The target was a Knr4/Smi1-like domain-containing protein from Actinomycetes.

Target sequence: MSEPTGLDALRRLMPPPKDGDTTVDWAALATSWGKPFPDDFRRFMEVYGAGAVQNYLSIGRPEPKVPLDQAPRDGMVIETANAEADWETEEKSPELEGTSPVLISWGVSATADMLCWDASNDDPAKWPVVVYHRNDCLWSRYDCGMVEFLVRNFRAEWPENPLGGEFLWDVSEVTFQAQG

Starting minibinder sequence: MSLEEILEELEKKIKETKDEQEKKQLEFFYPFLEEYGDRISEEDLEKYFSSVLKQVEKYRKRKEQ

Predicted structure:
Amino acid sequence: MSEPTGLDALRRLMPPPKDGDTTVDWAALATSWGKPFPDDFRRFMEVYGAGAVQNYLSIGRPEPKVPLDQAPRDGMVIETANAEADWETEEKSPELEGTSPVLISWGVSATADMLCWDASNDDPAKWPVVVYHRNDCLWSRYDCGMVEFLVRNFRAEWPENPLGGEFLWDVSEVTFQAQG
Amino acid sequence: MSLEEILEELEKKIKETKDEQEKKQLEFFYPFLEEYGDRISEEDLEKYFSSVLKQVEKYRKRKEQ
């Protein structure tokens, strides 16, 4: 069996920044999105905040859902819309064929991979991670939350690297740079 | 393409683009390459650059529709 994959494991692999804490009105966010957000993501924001993993994977600041013309140019709303558009046109792995996920973006890599949840389930603890690998042009599902996804990626526990670059794959000391 | 050639092309695209989403992706990609580029094989550099250009092309196509 794999080693523990929760927030404690993440902290050992990727030390939190001193000033990473991000204050979020989670009730307001849940109202705007129509969904509560997963506990591991909320804990991530309390410990790390928004920022970049290895200067390669950008973890976006939680933001209220607003119409696209009112959204920040680099945030959860815009990236969710981008992911929805790519879902409509791009190839799906067998476990995703015929599904209609409710996508919410939580990260984008420097190689333009997209990291989302499928927020279809009313229980956010059951939201899988879904990833668009830009170079392979393929959506894939990972039956875990965001924090577990990161830890297992750092430990190279997937059959193949989910992302286009190797910078989060098989690494023992990971840098997180807070956005501030 | 060499790392230097890719960086020059990116600088040009960042200056010329009027697409805010293209600009933000390129402005994340450029400093990533400055930090890690010497550690990346030429084959992988071309692969990563191609990935970013695919995303940029999708932004352009969406605006044309």

All structures were predicted, and each effect was computed from the modelled interface rather than measured.

## Variant 1: E27K/Y48R

E27K/Y48R was predicted to be strongly deleterious, and no reliable binding pose emerged. In the starting binder, E27 on helix 2 had formed a salt bridge with target R73, while Y48 on helix 3 lay against target T111, G165 and F167. Charge repulsion or lost aromatic packing could have been responsible.

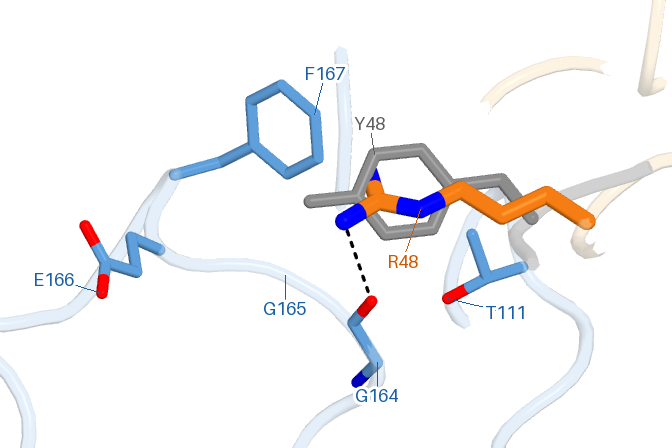
Y48R beside target T111, G165 and F167, with the old side chain gray, the new one orange and target residues blue. Each close-up shows one of several predicted models, with close polar atoms joined by dashes; the text goes by what most predictions agree on, which may be fewer bonds.

## Variant 2: Q25R/Y59L

Q25R/Y59L was predicted to be neutral and was not kept. On helix 2, Q25 had rested on target A112, whereas R25 formed a salt bridge with target E79. Binder K24 switched its own bridge from E79 to target D74. On helix 3, both Y59 and L59 only grazed target N82.

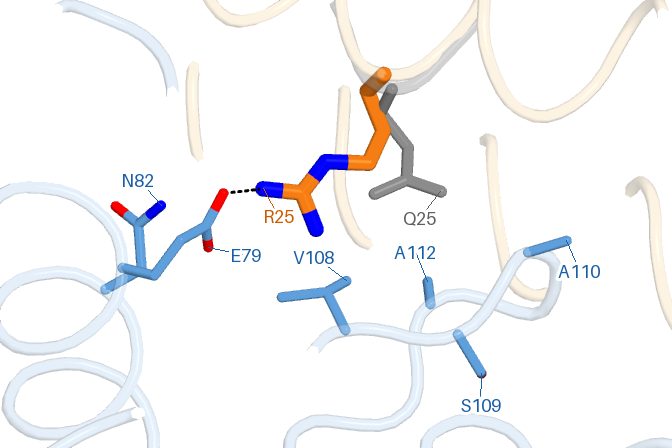
Q25R near target E79, V108 and A112.

## Variant 3: Q21D/Y36L/K54E

With Q21D/Y36L/K54E, predicted affinity decreased sharply, and the binder's placement became uncertain. Each original residue had made a hydrogen bond: on helix 2, Q21 to target N82 and Y36 to the backbone of target Q54, and on helix 3, K54 to the backbone of target N135. The loss could not be assigned to one mutation.

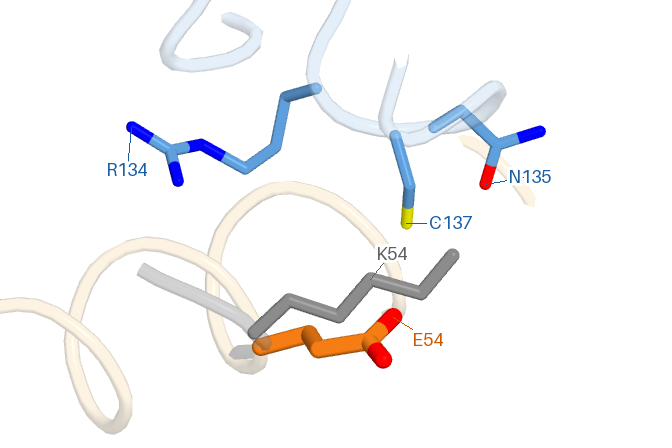
K54E overlaid on the earlier pose, near target R134, N135 and C137.

## Variant 4: F28V

F28V was computed to be highly unfavorable, leaving no dependable pose. From helix 2, the F28 ring had covered target S58, S109 and A110. The starting design apparently relied on packing that the shorter valine could not supply.

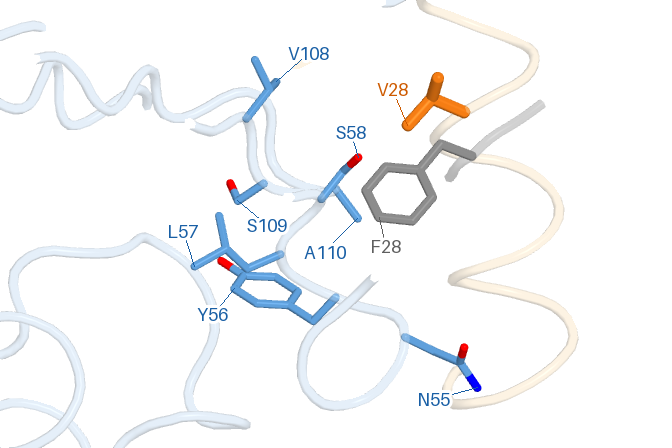
F28V facing target S58, S109 and A110.

## Variant 5: F32Y/K58M

F32Y/K58M was predicted to destabilize the complex severely, and the binder could not be placed reliably. F32 on helix 2 had nestled against target Y56, A110 and F167. K58 on helix 3 had formed salt bridges with target D86 and E90 and a hydrogen bond with T89. Burying a hydroxyl, removing the charge, or both may have been costly.

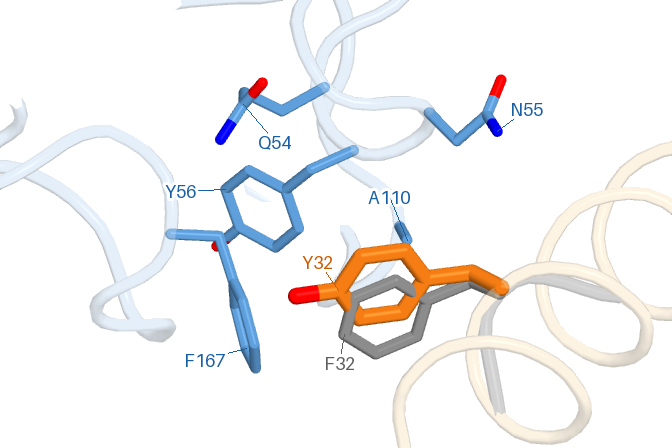
F32Y overlaid on the earlier pose, among target Y56, A110 and F167.

## Variant 6: Q25R

Q25R alone was predicted to be beneficial and became the incumbent, the best design so far. R25 again took over the salt bridge to target E79 from binder K24, suggesting that a long cationic side chain suited this spot. Binder F28 also traded contact with target S109 for A52. Comparison with variant 2 implied that Y59L had cancelled the benefit there.

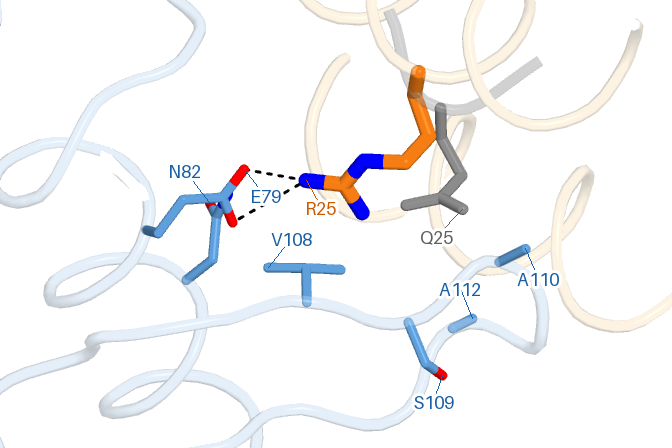
Q25R with target E79, N82 and A112.

## Variant 7: F28M/F32W

Predicted affinity decreased steeply for F28M/F32W, which yielded no trustworthy pose. In the incumbent, these helix 2 phenylalanines together covered target A52, N55 through S58, A110 and F167. Both replacements were hydrophobic, so side-chain shape probably mattered at one or both positions.

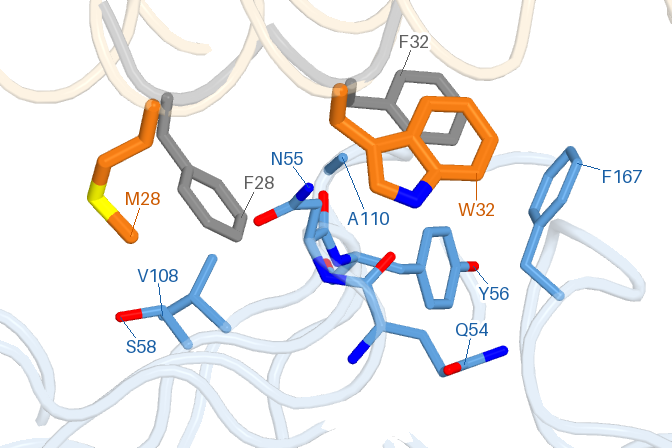
F28M/F32W overlaid on the earlier pose, beside target Y56, S58, A110 and F167.

## Variant 8: Y36H/S51D

Y36H/S51D was computed to be highly favorable, and both mutations were carried forward. H36 on helix 2 preserved the tyrosine's hydrogen bond to the target Q54 backbone and its contact with target F167. D51 on helix 3 lay against target R134, as serine had, and binder Y48 regained contact with target F167. These modest changes did not explain so large a gain. Attraction between D51 and target R134 was plausible, although no salt bridge appeared.

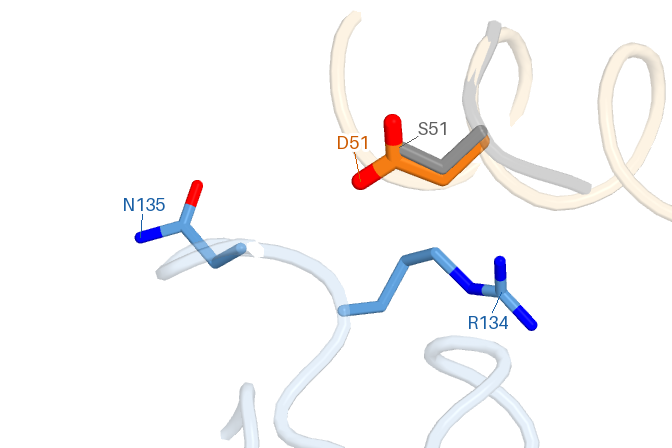
S51D next to target R134 and N135.

## Variant 9: K47R/Q55S

The helix 3 pair K47R/Q55S was predicted to stabilize the complex and joined the incumbent. R47 kept the lysine's contact with target N135, while the smaller S55 stayed against target R134 but no longer reached A112. The contacts offered no clear reason for the improvement.

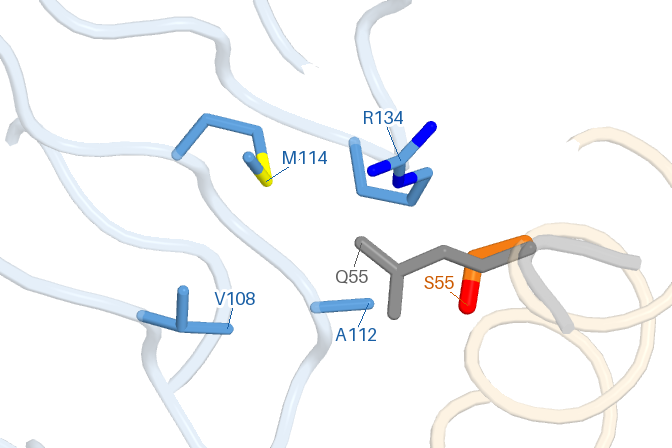
Q55S near target A112, M114 and R134.

## Variant 10: Y59K

Y59K was predicted to be deleterious and was dropped. By this stage, Y59 on helix 3 lay against target N82 and D86 and hydrogen-bonded to D86 and R134. Lysine retained only the N82 contact. A salt bridge gained between binder R62 and target D86 apparently could not make up for the ring and its hydroxyl.

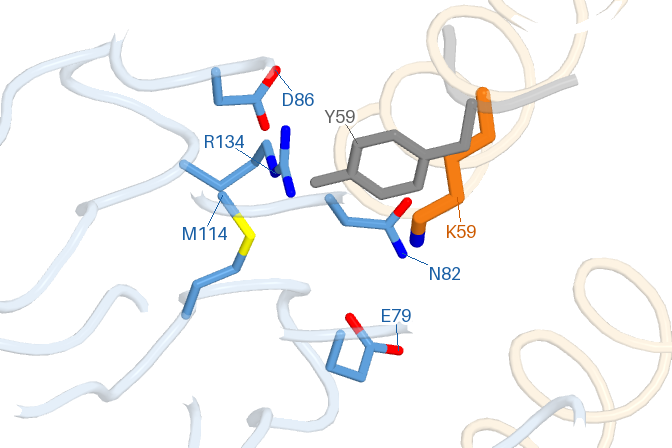
Y59K among target N82, D86 and R134.

## Variant 11: Y48F/R62E

Y48F/R62E left predicted affinity about the same, so the incumbent stood. On helix 3, F48 maintained packing with target T111 and F167, suggesting that the hydroxyl was dispensable. E62 lost the arginine's hydrogen bond to target N82, while binder R47 gained one to target N135.

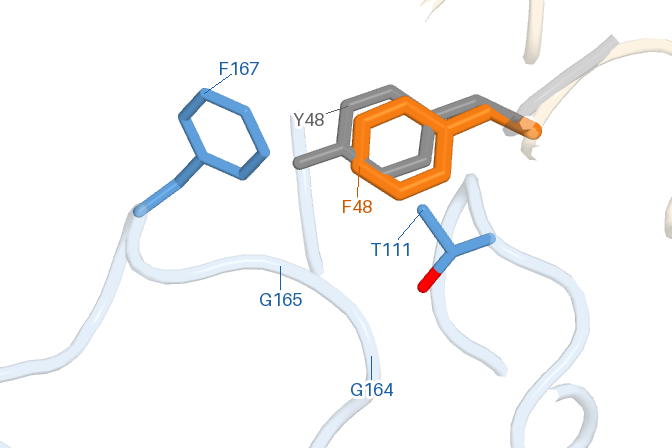
Y48F beside target T111 and F167.

## Variant 12: R25W/F29L/Y48L

R25W/F29L/Y48L was predicted to destabilize the complex greatly, and the binder adopted a different pose. W25 gave up the salt bridge to target E79 and lay against target T111, A112, R134 and N135. L29 on helix 2 only brushed target A110, where F29 had packed, and L48 shifted from target T111 to Y56 and A110 while keeping F167. Losing the charge pair may have contributed, but no mutation was isolated.

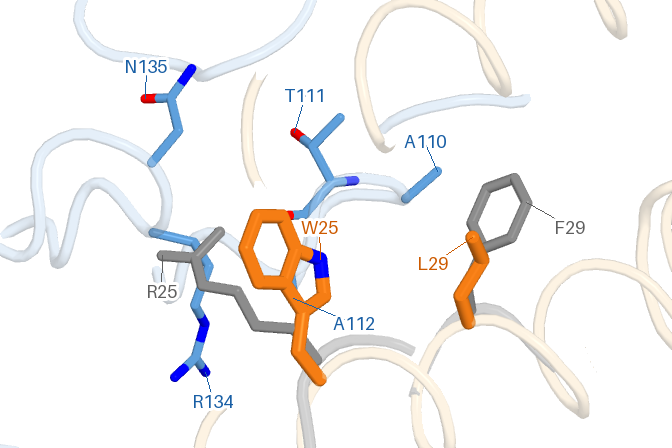
R25W/F29L near target A110, T111 and R134, with the two binders superimposed.

## Variant 13: E20D

E20D was computed to be neutral and was not retained. The shorter acid on helix 2 stayed against target R73 and formed a salt bridge with it. Such pairs compete with water, which may explain the lack of benefit.

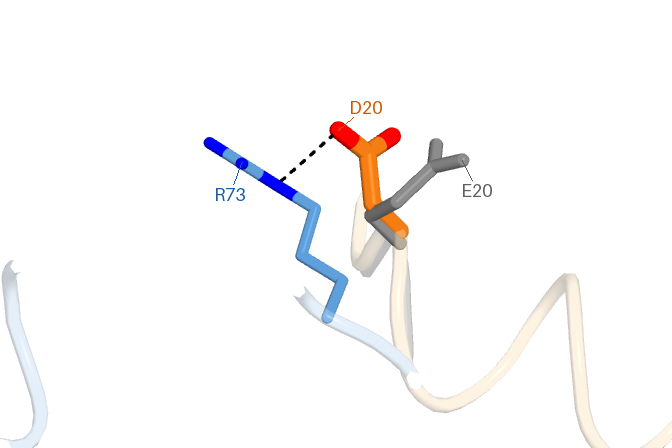
E20D beside target R73.

## Variant 14: K12R/P31S/K63R

With K12R/P31S/K63R, predicted affinity increased, and all three entered the incumbent. P31 on helix 2 had scarcely reached target N55, whereas S31 hydrogen-bonded to it through both backbone and side chain. Removing proline may also have steadied the helix. R63 on helix 3 added contact with target I78 while remaining near the like-charged R73, and position 12 on helix 1 made no consistent target contact before or after. Their separate contributions were unresolved.

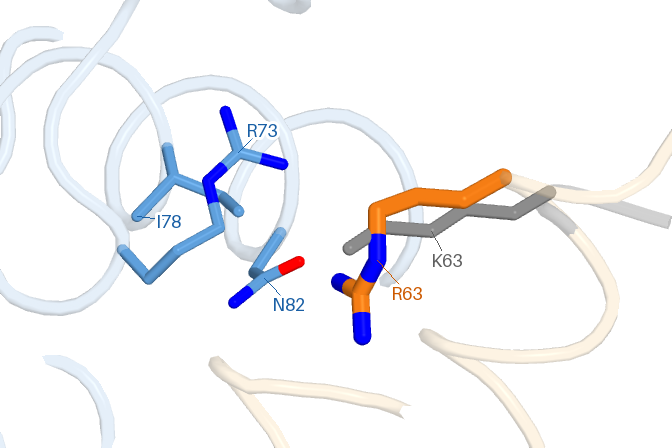
K63R near target R73, I78 and N82.

## Variant 15: F32N

F32N was predicted to be severely deleterious. The small, polar asparagine on helix 2 lost the ring's packing against target Y56 and F167 and barely reached A110. This single mutation pointed to F32 as a hydrophobic anchor, consistent with variants 5 and 7.

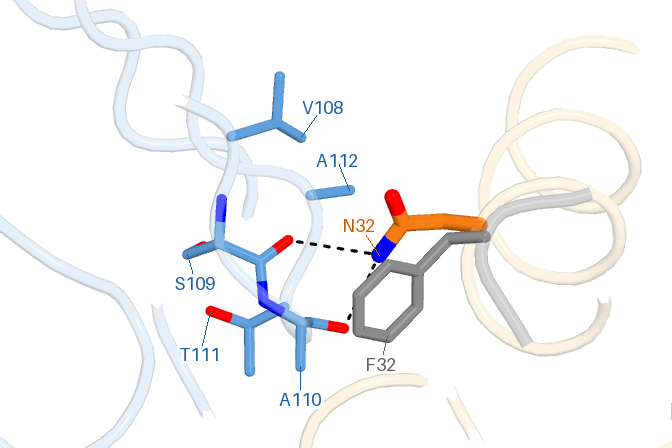
F32N near target S109, A110 and T111, with the two binders superimposed.

## Variant 16: F28V

F28V, now made in the incumbent, was predicted to be neutral and was not kept. F28 had spanned target A52, N55, Y56, S58 and A110, while valine merely skimmed S58. The contacts did not explain this tolerance. Given variant 4, the accumulated mutations had perhaps made the pose less dependent on this ring.

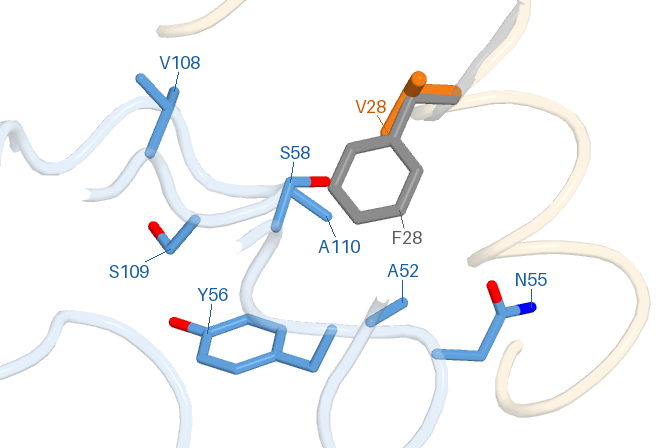
F28V facing target A52, Y56, S58 and A110.

## Variant 17: K24D/E35Q

The helix 2 pair K24D/E35Q was computed to make little difference, leaving the incumbent in place. D24 lost the lysine's packing against target R73 and D74 and put a like charge near D74. Q35 preserved the hydrogen bond to target N55. Binder R63 no longer sat close to target R73, possibly offsetting the new repulsion.

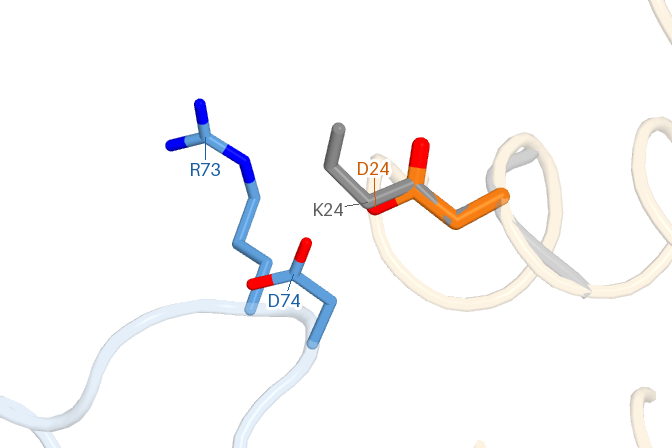
K24D beside target R73 and D74.

## Final design

The best design was variant 14, carrying K12R/Q25R/P31S/Y36H/K47R/S51D/Q55S/K63R. Its interface was confidently modelled and computed to be far more favorable than that of the starting design.

Final sequence: MSLEEILEELERKIKETKDEQEKKRLEFFYSFLEEHGDRISEEDLERYFSDVLKSVEKYRKRREQ

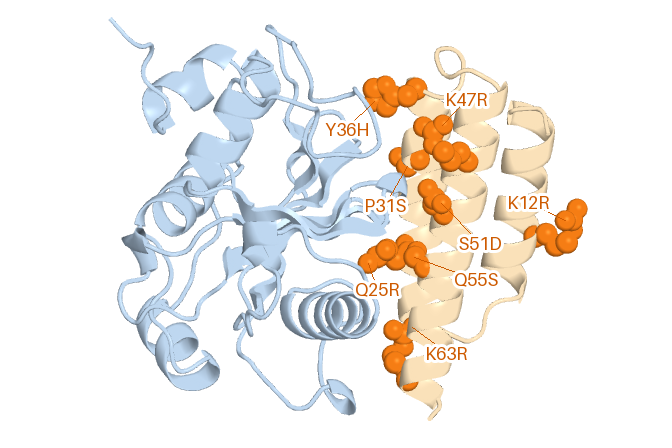
The final complex, with the target pale blue, the binder pale orange and side chains that differ from the start as orange spheres.

## What the predictions favored

On binder helix 2, the predictions favored phenylalanine at 32 against target Y56, A110 and F167, and arginine at 25 paired with target E79. Phenylalanine at 28 was crucial initially but replaceable by valine later. Polar side chains at 31, 35 and 36 supplied hydrogen bonds to target N55 and the Q54 backbone.

On helix 3, they favored tyrosine at 59, linking target D86 and R134. The best design also placed an aromatic ring at 48 against target T111, D51 and S55 against target R134, and K58 opposite target D86 and E90, although these positions were tested only in combinations.

The clearest changes to avoid were a small polar residue at binder position 32, lysine at 59, and shrinking F28 in an otherwise unimproved interface. Combinations that reversed the charge at 27 or 54, removed it at 25 or 58, enlarged F32, or made 48 nonaromatic were also strongly disfavored.